User: Which surface does the binder cover on this target, a Type I restriction enzyme R protein N-terminal domain-containing protein from Bacteroidota?

Target: MNIQFPKYEPQLKTVDQKPQIRCLVRKKWVAFTKEEWVRQNWLHYLIEVMKYPASLIAVEKEIHLGELKKRVDILVYKNSAPWILIECKEQDIALSVQTIQQILTYQTVLQSGILIVSNGNDTKAFQIIGTQIQQITQLPKY

Starting binder: TKFQRYAKELEDAIAKNETYFQIGSRLYDVYKGYDDLRKAGKATPEDERWFEDVVRRAYAFLAQ

The two are predicted to dock like this:
Amino acid sequence: MNIQFPKYEPQLKTVDQKPQIRCLVRKKWVAFTKEEWVRQNWLHYLIEVMKYPASLIAVEKEIHLGELKKRVDILVYKNSAPWILIECKEQDIALSVQTIQQILTYQTVLQSGILIVSNGNDTKAFQIIGTQIQQITQLPKY
Amino acid sequence: TKFQRYAKELEDAIAKNETYFQIGSRLYDVYKGYDDLRKAGKATPEDERWFEDVVRRAYAFLAQ
């Protein structure tokens, strides 16, 4: 699916000749990179277009896969449980089988109902219903 | 130089009214291109003025 990110007014600054962007959820300055640009546009889209509650969105949350510690890009909660997992890649990286396999591995721990991988230009989204995985073309309303 | 190419491409993208998402991505390329040029000791005063100007214009575009 193609998500059209609406315009918003990003907070950008330069510190020691390095660009930084304000994270809409973490409320702190982080390095401005192509991947971070994708992540911030997703956060804006979720909050302002989809009207998901910002307080129920986590960014770079640490999870444990056995003894391994991993960080997921965006996790949306609903009904006190993980609901939507979004993995962000920079625009220049094509979405790969490896990226999809990574997000499916996170499912074994998070049990989120919806899995999304996106580079900002291309987005693949999947809904899990029982044991079935279905590709979806629309994000659900909150 | 890579910087000069990226700066021109960003100017053209602003003039063509490309999407805000695309403009932000191009802004990063300009920063990286200029940083590489400066670290190589090859940035001229003209390059610096161009960098500052195009970054200002991109910020203004993104703030609209």
């Amino acid at each position: 699916m193609n998500i059209q990110f609406p315009k918003y007014e990003p907070q950008l600054k330069t510190v020691d000749q390095k660009p930084q962007i304000r994270c809409l959820v973490r409320k702190k300055w982080v390095a401005f990179t192509k991947e971070e640009w994708v992540r911030q546009n997703w956060l804006h889209y979720l909050i302002e277009v989809m009207k998901y509650p910002a307080s129920l969105i986590a960014v770079e949350k640490e999870i444990h896969l056995g003894e391994l510690k991993k960080r997921v890009d965006i996790l949306v909660y609903k009904n006190s449980a993980p609901w939507i997992l979004i993995e962000c890649k920079e625009q220049d990286i094509a979405l790969s089988v490896q990226t999809i396999q990574q997000i499916l591995t996170y499912q074994t721990v998070l049990q989120s109902g919806i899995l999304i991988v996106s580079n900002g230009n291309d987005t693949k989204a999947f809904q899990i219903i029982g044991t079935q995985i279905q590709q979806i073309t629309q994000l659900p309303k909150y | 130089t890579k910087f000069q190419r990226y700066a021109k491409e960003l100017e053209d993208a602003i003039a063509k009214n490309e999407t805000y998402f695309q403009i932000g991505s191009r802004l990063y390329d300009v920063y990286k291109g200029y940083d590489d040029l400066r670290k190589a000791g090859k940035a001229t005063p003209e390059d610096e003025r161009w960098f500052e100007d195009v970054v200002r214009r991109a910020y203004a575009f993104l703030a609209q």

Advisor: It covers the target's helix around K34 and W37, the strands carrying L12, T14 and P19, and neighbouring loops, mainly using its own second and third helices. All structures and binding effects here are computed, and only experiments could confirm them.

User: The first step is S25F, in the binder's second helix. The serine only grazes target K34, W37 and Q91. What happens?

Advisor: The design is predicted to bind more tightly. Phenylalanine rests against those residues and target V38, probably filling a largely hydrophobic space that serine leaves open. The edit is kept.

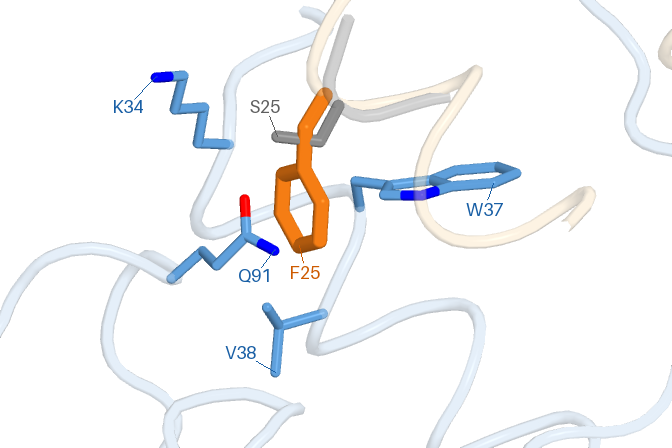
S25F beside target K34, W37, V38 and Q91, with the old side chain gray, the new one orange and target residues blue. Dashes in these pictures mark polar contacts in a single prediction; the text counts only contacts that most of the models share.

User: What about Y20R, in the same helix? The tyrosine lies against target K7, Y8 and W37.

Advisor: Predicted binding is weaker than for the best design so far, so the edit is dropped. Arginine hydrogen-bonds to target N41 but gives up the ring's contacts, and its positive charge may sit poorly near K7.

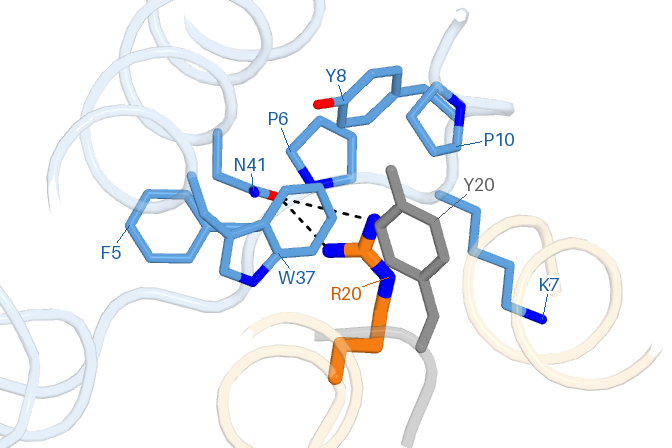
Y20R with target K7, Y8, W37 and N41.

User: E48A changes a third-helix glutamate that has no lasting contact with the target. Does it matter?

Advisor: Predicted binding is essentially unchanged, and E48 stays. Alanine makes no lasting contact either. Binder L62 loses touch with target W37, at no apparent cost.

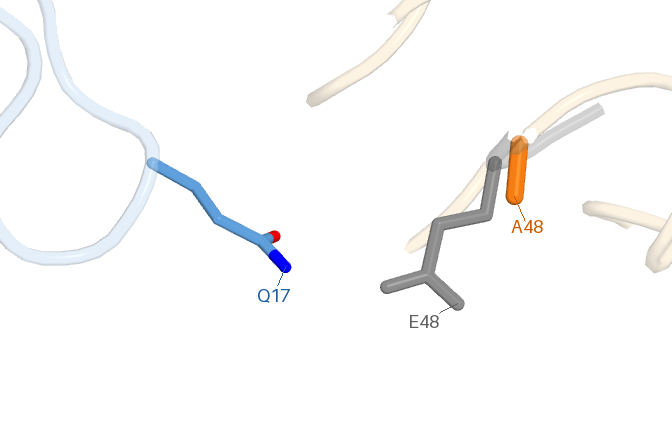
E48A with target Q17.

User: In the second helix, Y31 hydrogen-bonds to target T14 and leans on P19. How does Y31M fare?

Advisor: It is predicted to bind more weakly and is set aside. Methionine touches target P19 and F32 but loses T14. A flexible chain may cover this surface less well than a flat ring.

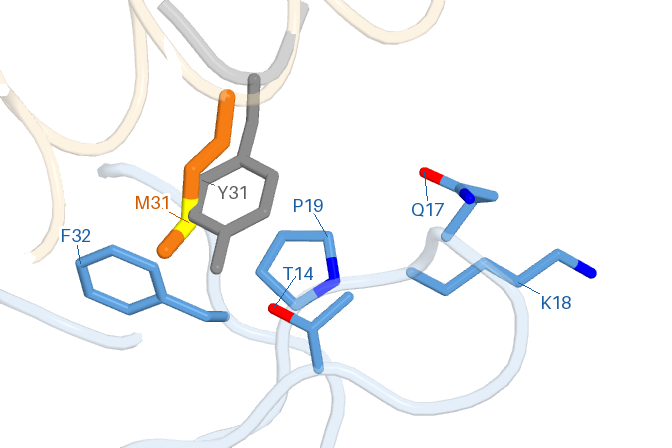
Y31M with target T14, P19 and F32.

User: And D29E, nearby? The aspartate forms a salt bridge with target K34.

Advisor: The prediction is weaker binding, so D29 remains. Glutamate keeps the bridge and also lies along the lysine, so the contacts don't explain the loss. The longer side chain may be costlier to hold in place.

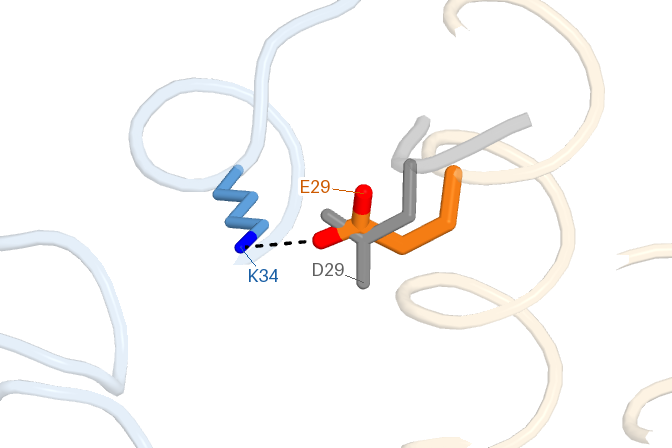
D29E with target K34.

User: Y31F removes the hydroxyl from the tyrosine that bonds to target T14 and touches P19. What follows?

Advisor: This design is predicted to bind more tightly, and F31 is carried forward. The ring meets target T14, Q17, K18 and P19, and that broader fit may make up for the hydrogen bond. The gain comes even though binder K39 approaches the like-charged target K18 and binder L62 leaves target W37.

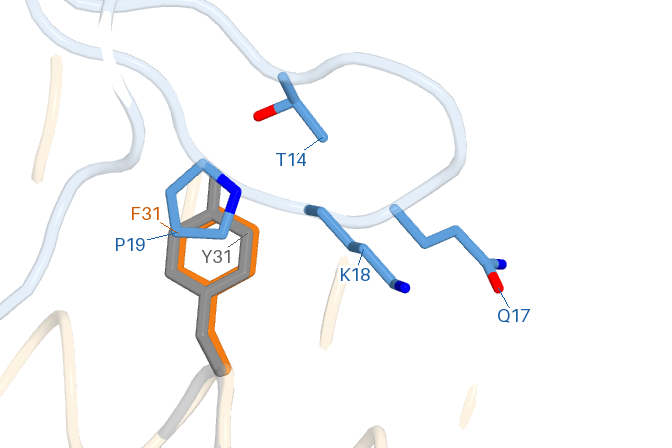
Y31F with target T14, Q17, K18 and P19.

User: Y59, in the third helix, now touches target L12 and K13 and hydrogen-bonds to T14. What does Y59L do?

Advisor: The variant is predicted to bind far more weakly and is discarded. Leucine retains only L12, while binder F31 loses target Q17 and K18. Tyrosine's reach and hydroxyl seem to secure this strand and may steady F31 too.

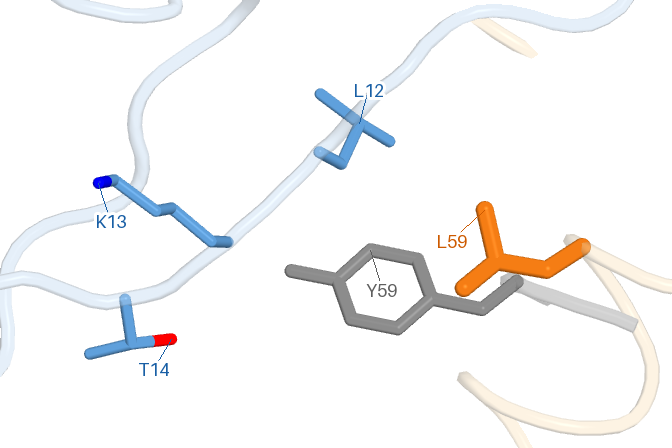
Y59L with target L12, K13 and T14.

User: How about Y20H, replacing the tyrosine against target K7, Y8 and W37?

Advisor: Tighter binding is predicted, making this the best design so far. Histidine stays against K7 and hydrogen-bonds to the backbone of Y8, although binder Q22 loses a hydrogen bond to target N121. A compact polar ring apparently suits this loop better than tyrosine or arginine.

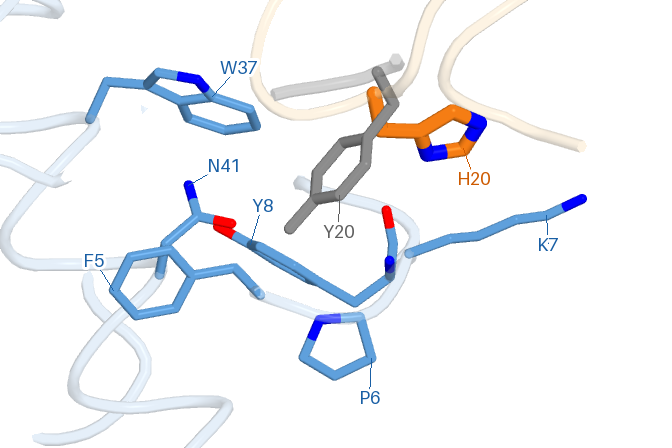
Y20H with target K7, Y8 and W37.

User: Y28, in the second helix, rests on target F32, T33 and K34. What comes of Y28I?

Advisor: It is predicted to bind about as well, so tyrosine stays. Isoleucine covers the same residues, suggesting that nonpolar bulk matters here more than a ring.

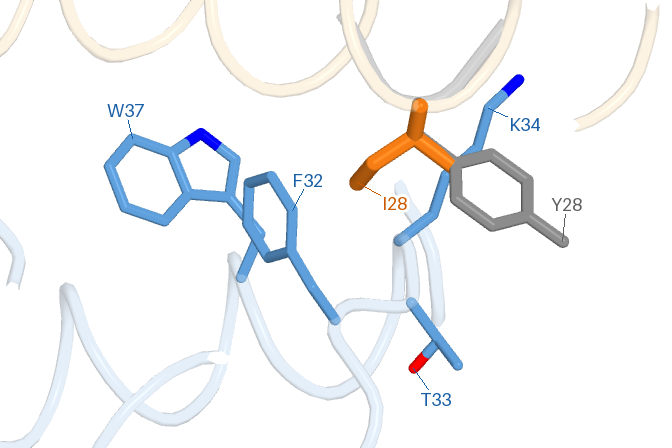
Y28I with target F32, T33 and K34.

User: L62N alters a third-helix leucine that sits against target P10. What is the result?

Advisor: Predicted binding is much weaker, and L62 is retained. Asparagine merely brushes target K7, Y8 and P10, probably because a polar amide is a poor partner for proline's nonpolar ring. Binder H20 trades its bond to target Y8 for one to the P6 backbone and touches W37. Binder F31 and Y59 lose target Q17 and K13, respectively.

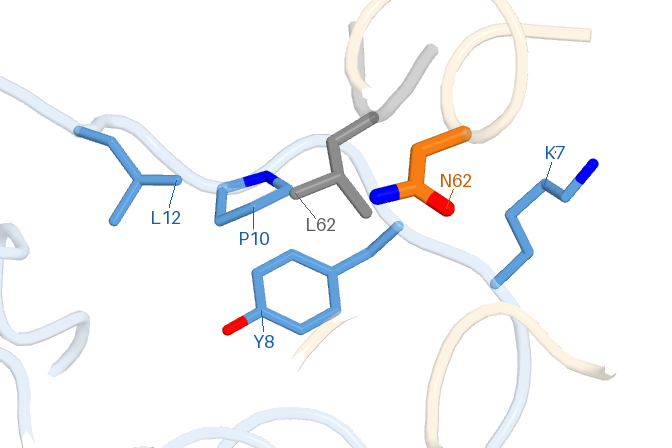
L62N with target K7, Y8 and P10.

User: In the second helix, R38 hydrogen-bonds to target Q17. What about R38N?

Advisor: Predicted binding holds roughly level, and arginine stays. Asparagine also bonds to Q17, which binder F51 now touches. The positive charge appears dispensable.

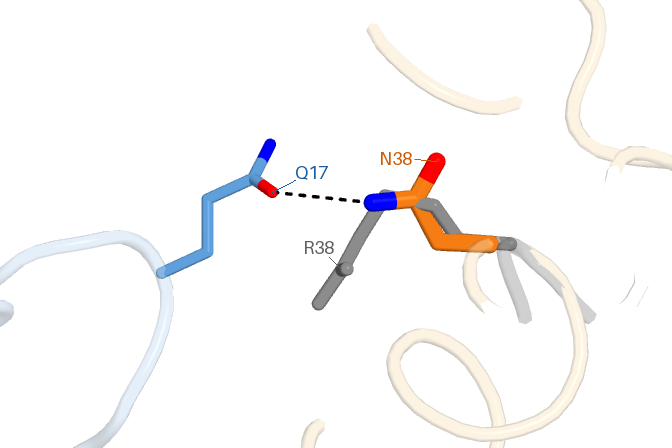
R38N with target Q17.

User: G24, in that helix too, makes only faint contact with target F32 and W37. How does G24D turn out?

Advisor: It is predicted to bind far more weakly, and glycine stays. No reliable bound arrangement emerges, so the new contacts are unknown. Aspartate plausibly forces bulk and charge into a tight, nonpolar space.

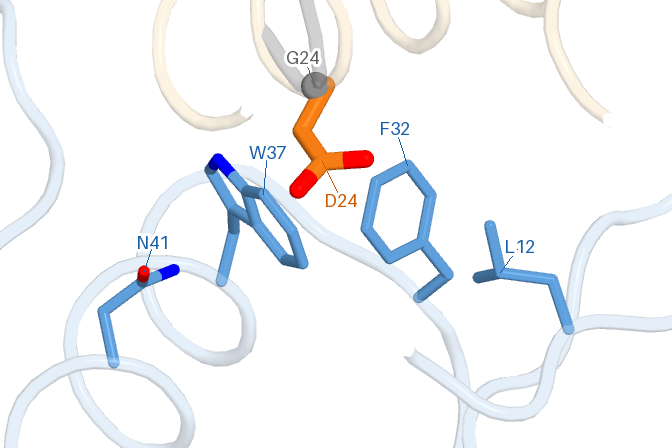
G24D laid onto the earlier design's pose, with target L12, F32, W37 and N41.

User: And R38Q, at the arginine bonded to target Q17?

Advisor: There is little predicted difference, so it isn't adopted. Glutamine keeps the hydrogen bond, and binder F51 again meets Q17. Polar side chains of different lengths seem able to do this job.

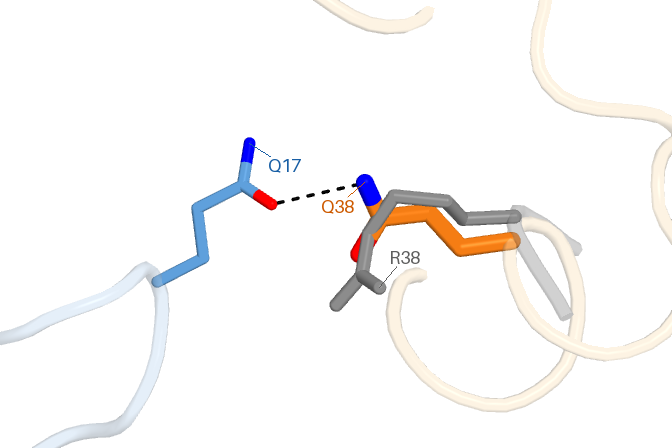
R38Q with target Q17.

User: F31Y puts the hydroxyl back on the ring touching target T14, Q17, K18 and P19. What happens now?

Advisor: Predicted binding is about the same, and F31 stays. Tyrosine bonds to T14 and touches P19, while binder H20 and Q64 lose hydrogen bonds to target Y8 and K7. The contacts don't explain why phenylalanine's earlier edge fades with H20 present, so that edge is uncertain.

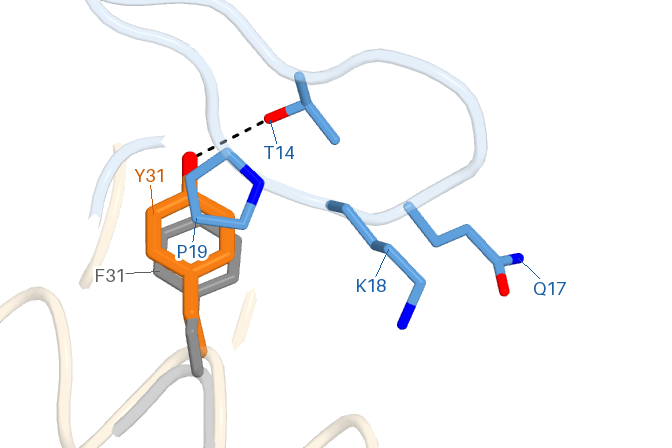
F31Y with target T14, Q17, K18 and P19.

User: What does Y28Q do to the position resting on target F32, T33 and K34?

Advisor: This variant is predicted to bind more weakly and is left behind. Glutamine keeps those contacts and adds a hydrogen bond to the F32 backbone, while binder F31 loses target Q17. Since isoleucine is tolerated, the likely cost is placing a polar group on a nonpolar patch.

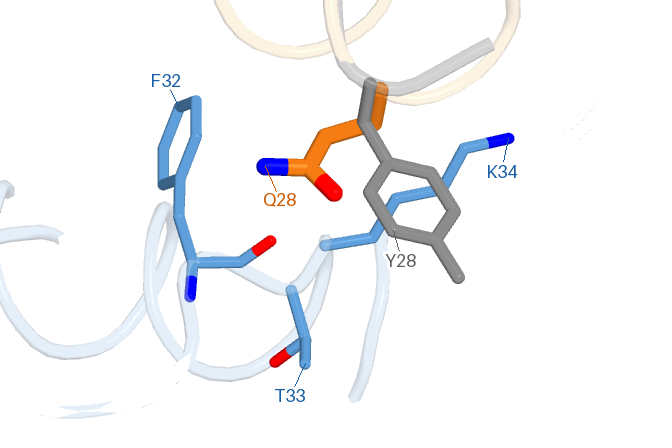
Y28Q with target F32, T33 and K34.

User: F25 lies against target K34, W37, V38 and Q91. How does F25Y compare?

Advisor: Predicted binding weakens, so F25 stays. Tyrosine hydrogen-bonds to the side chain and backbone of target D92 but loses V38. The hydroxyl may draw the ring out of its hydrophobic seat.

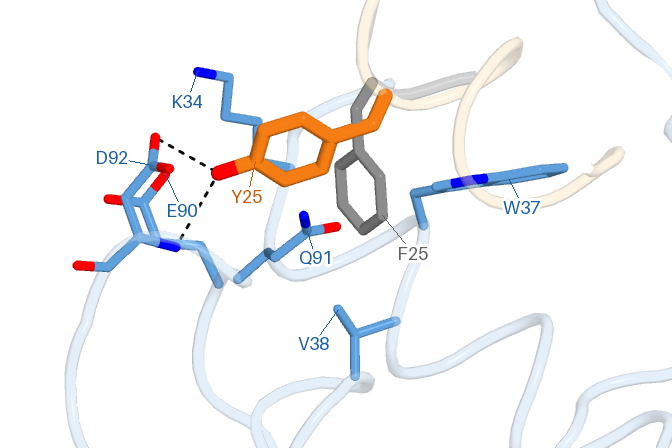
F25Y with target K34, W37, V38, Q91 and D92.

User: Which design is best overall?

Advisor: The one combining S25F, Y31F and Y20H. It is predicted to bind far more tightly than the start, with a confidently modelled interface.

Final binder: TKFQRYAKELEDAIAKNETHFQIGFRLYDVFKGYDDLRKAGKATPEDERWFEDVVRRAYAFLAQ

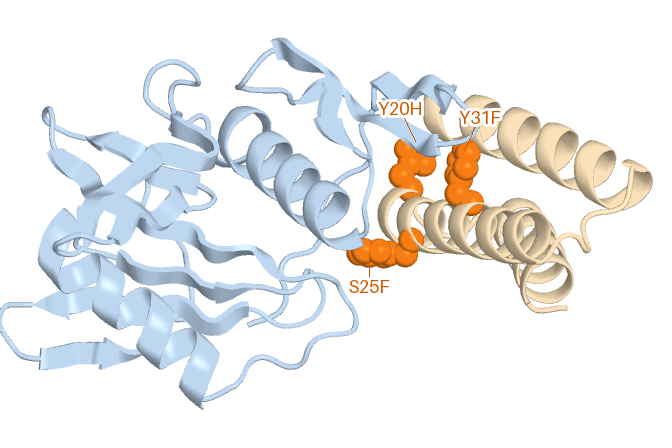
The whole final complex, with the target pale blue, the binder pale orange and side chains that differ from the start as orange spheres.

User: So what does this target want from a binder?

Advisor: The predictions favor a hydrophobic centre against the target's helix. Binder F25 sits by target W37 and V38, as does binder F21, which no step tests. Glycine at binder position 24 appears to allow a close approach, and position 28 suits tyrosine or isoleucine against target F32.

Along the target's strands and adjoining loop, they favor an aromatic ring at binder position 31 over P19, tyrosine at 59 reaching T14, leucine at 62 on P10, and histidine at 20 bonding to the Y8 backbone. Aspartate at binder position 29 pairs with target K34, while arginine, asparagine or glutamine at 38 can serve target Q17.

In the binder, they argue against aspartate at 24, polar amides at 28 or 62, leucine at 59, methionine at 31, arginine at 20, glutamate at 29 and an added hydroxyl at 25. A new hydrogen bond here often fails to repay the loss of a good nonpolar fit.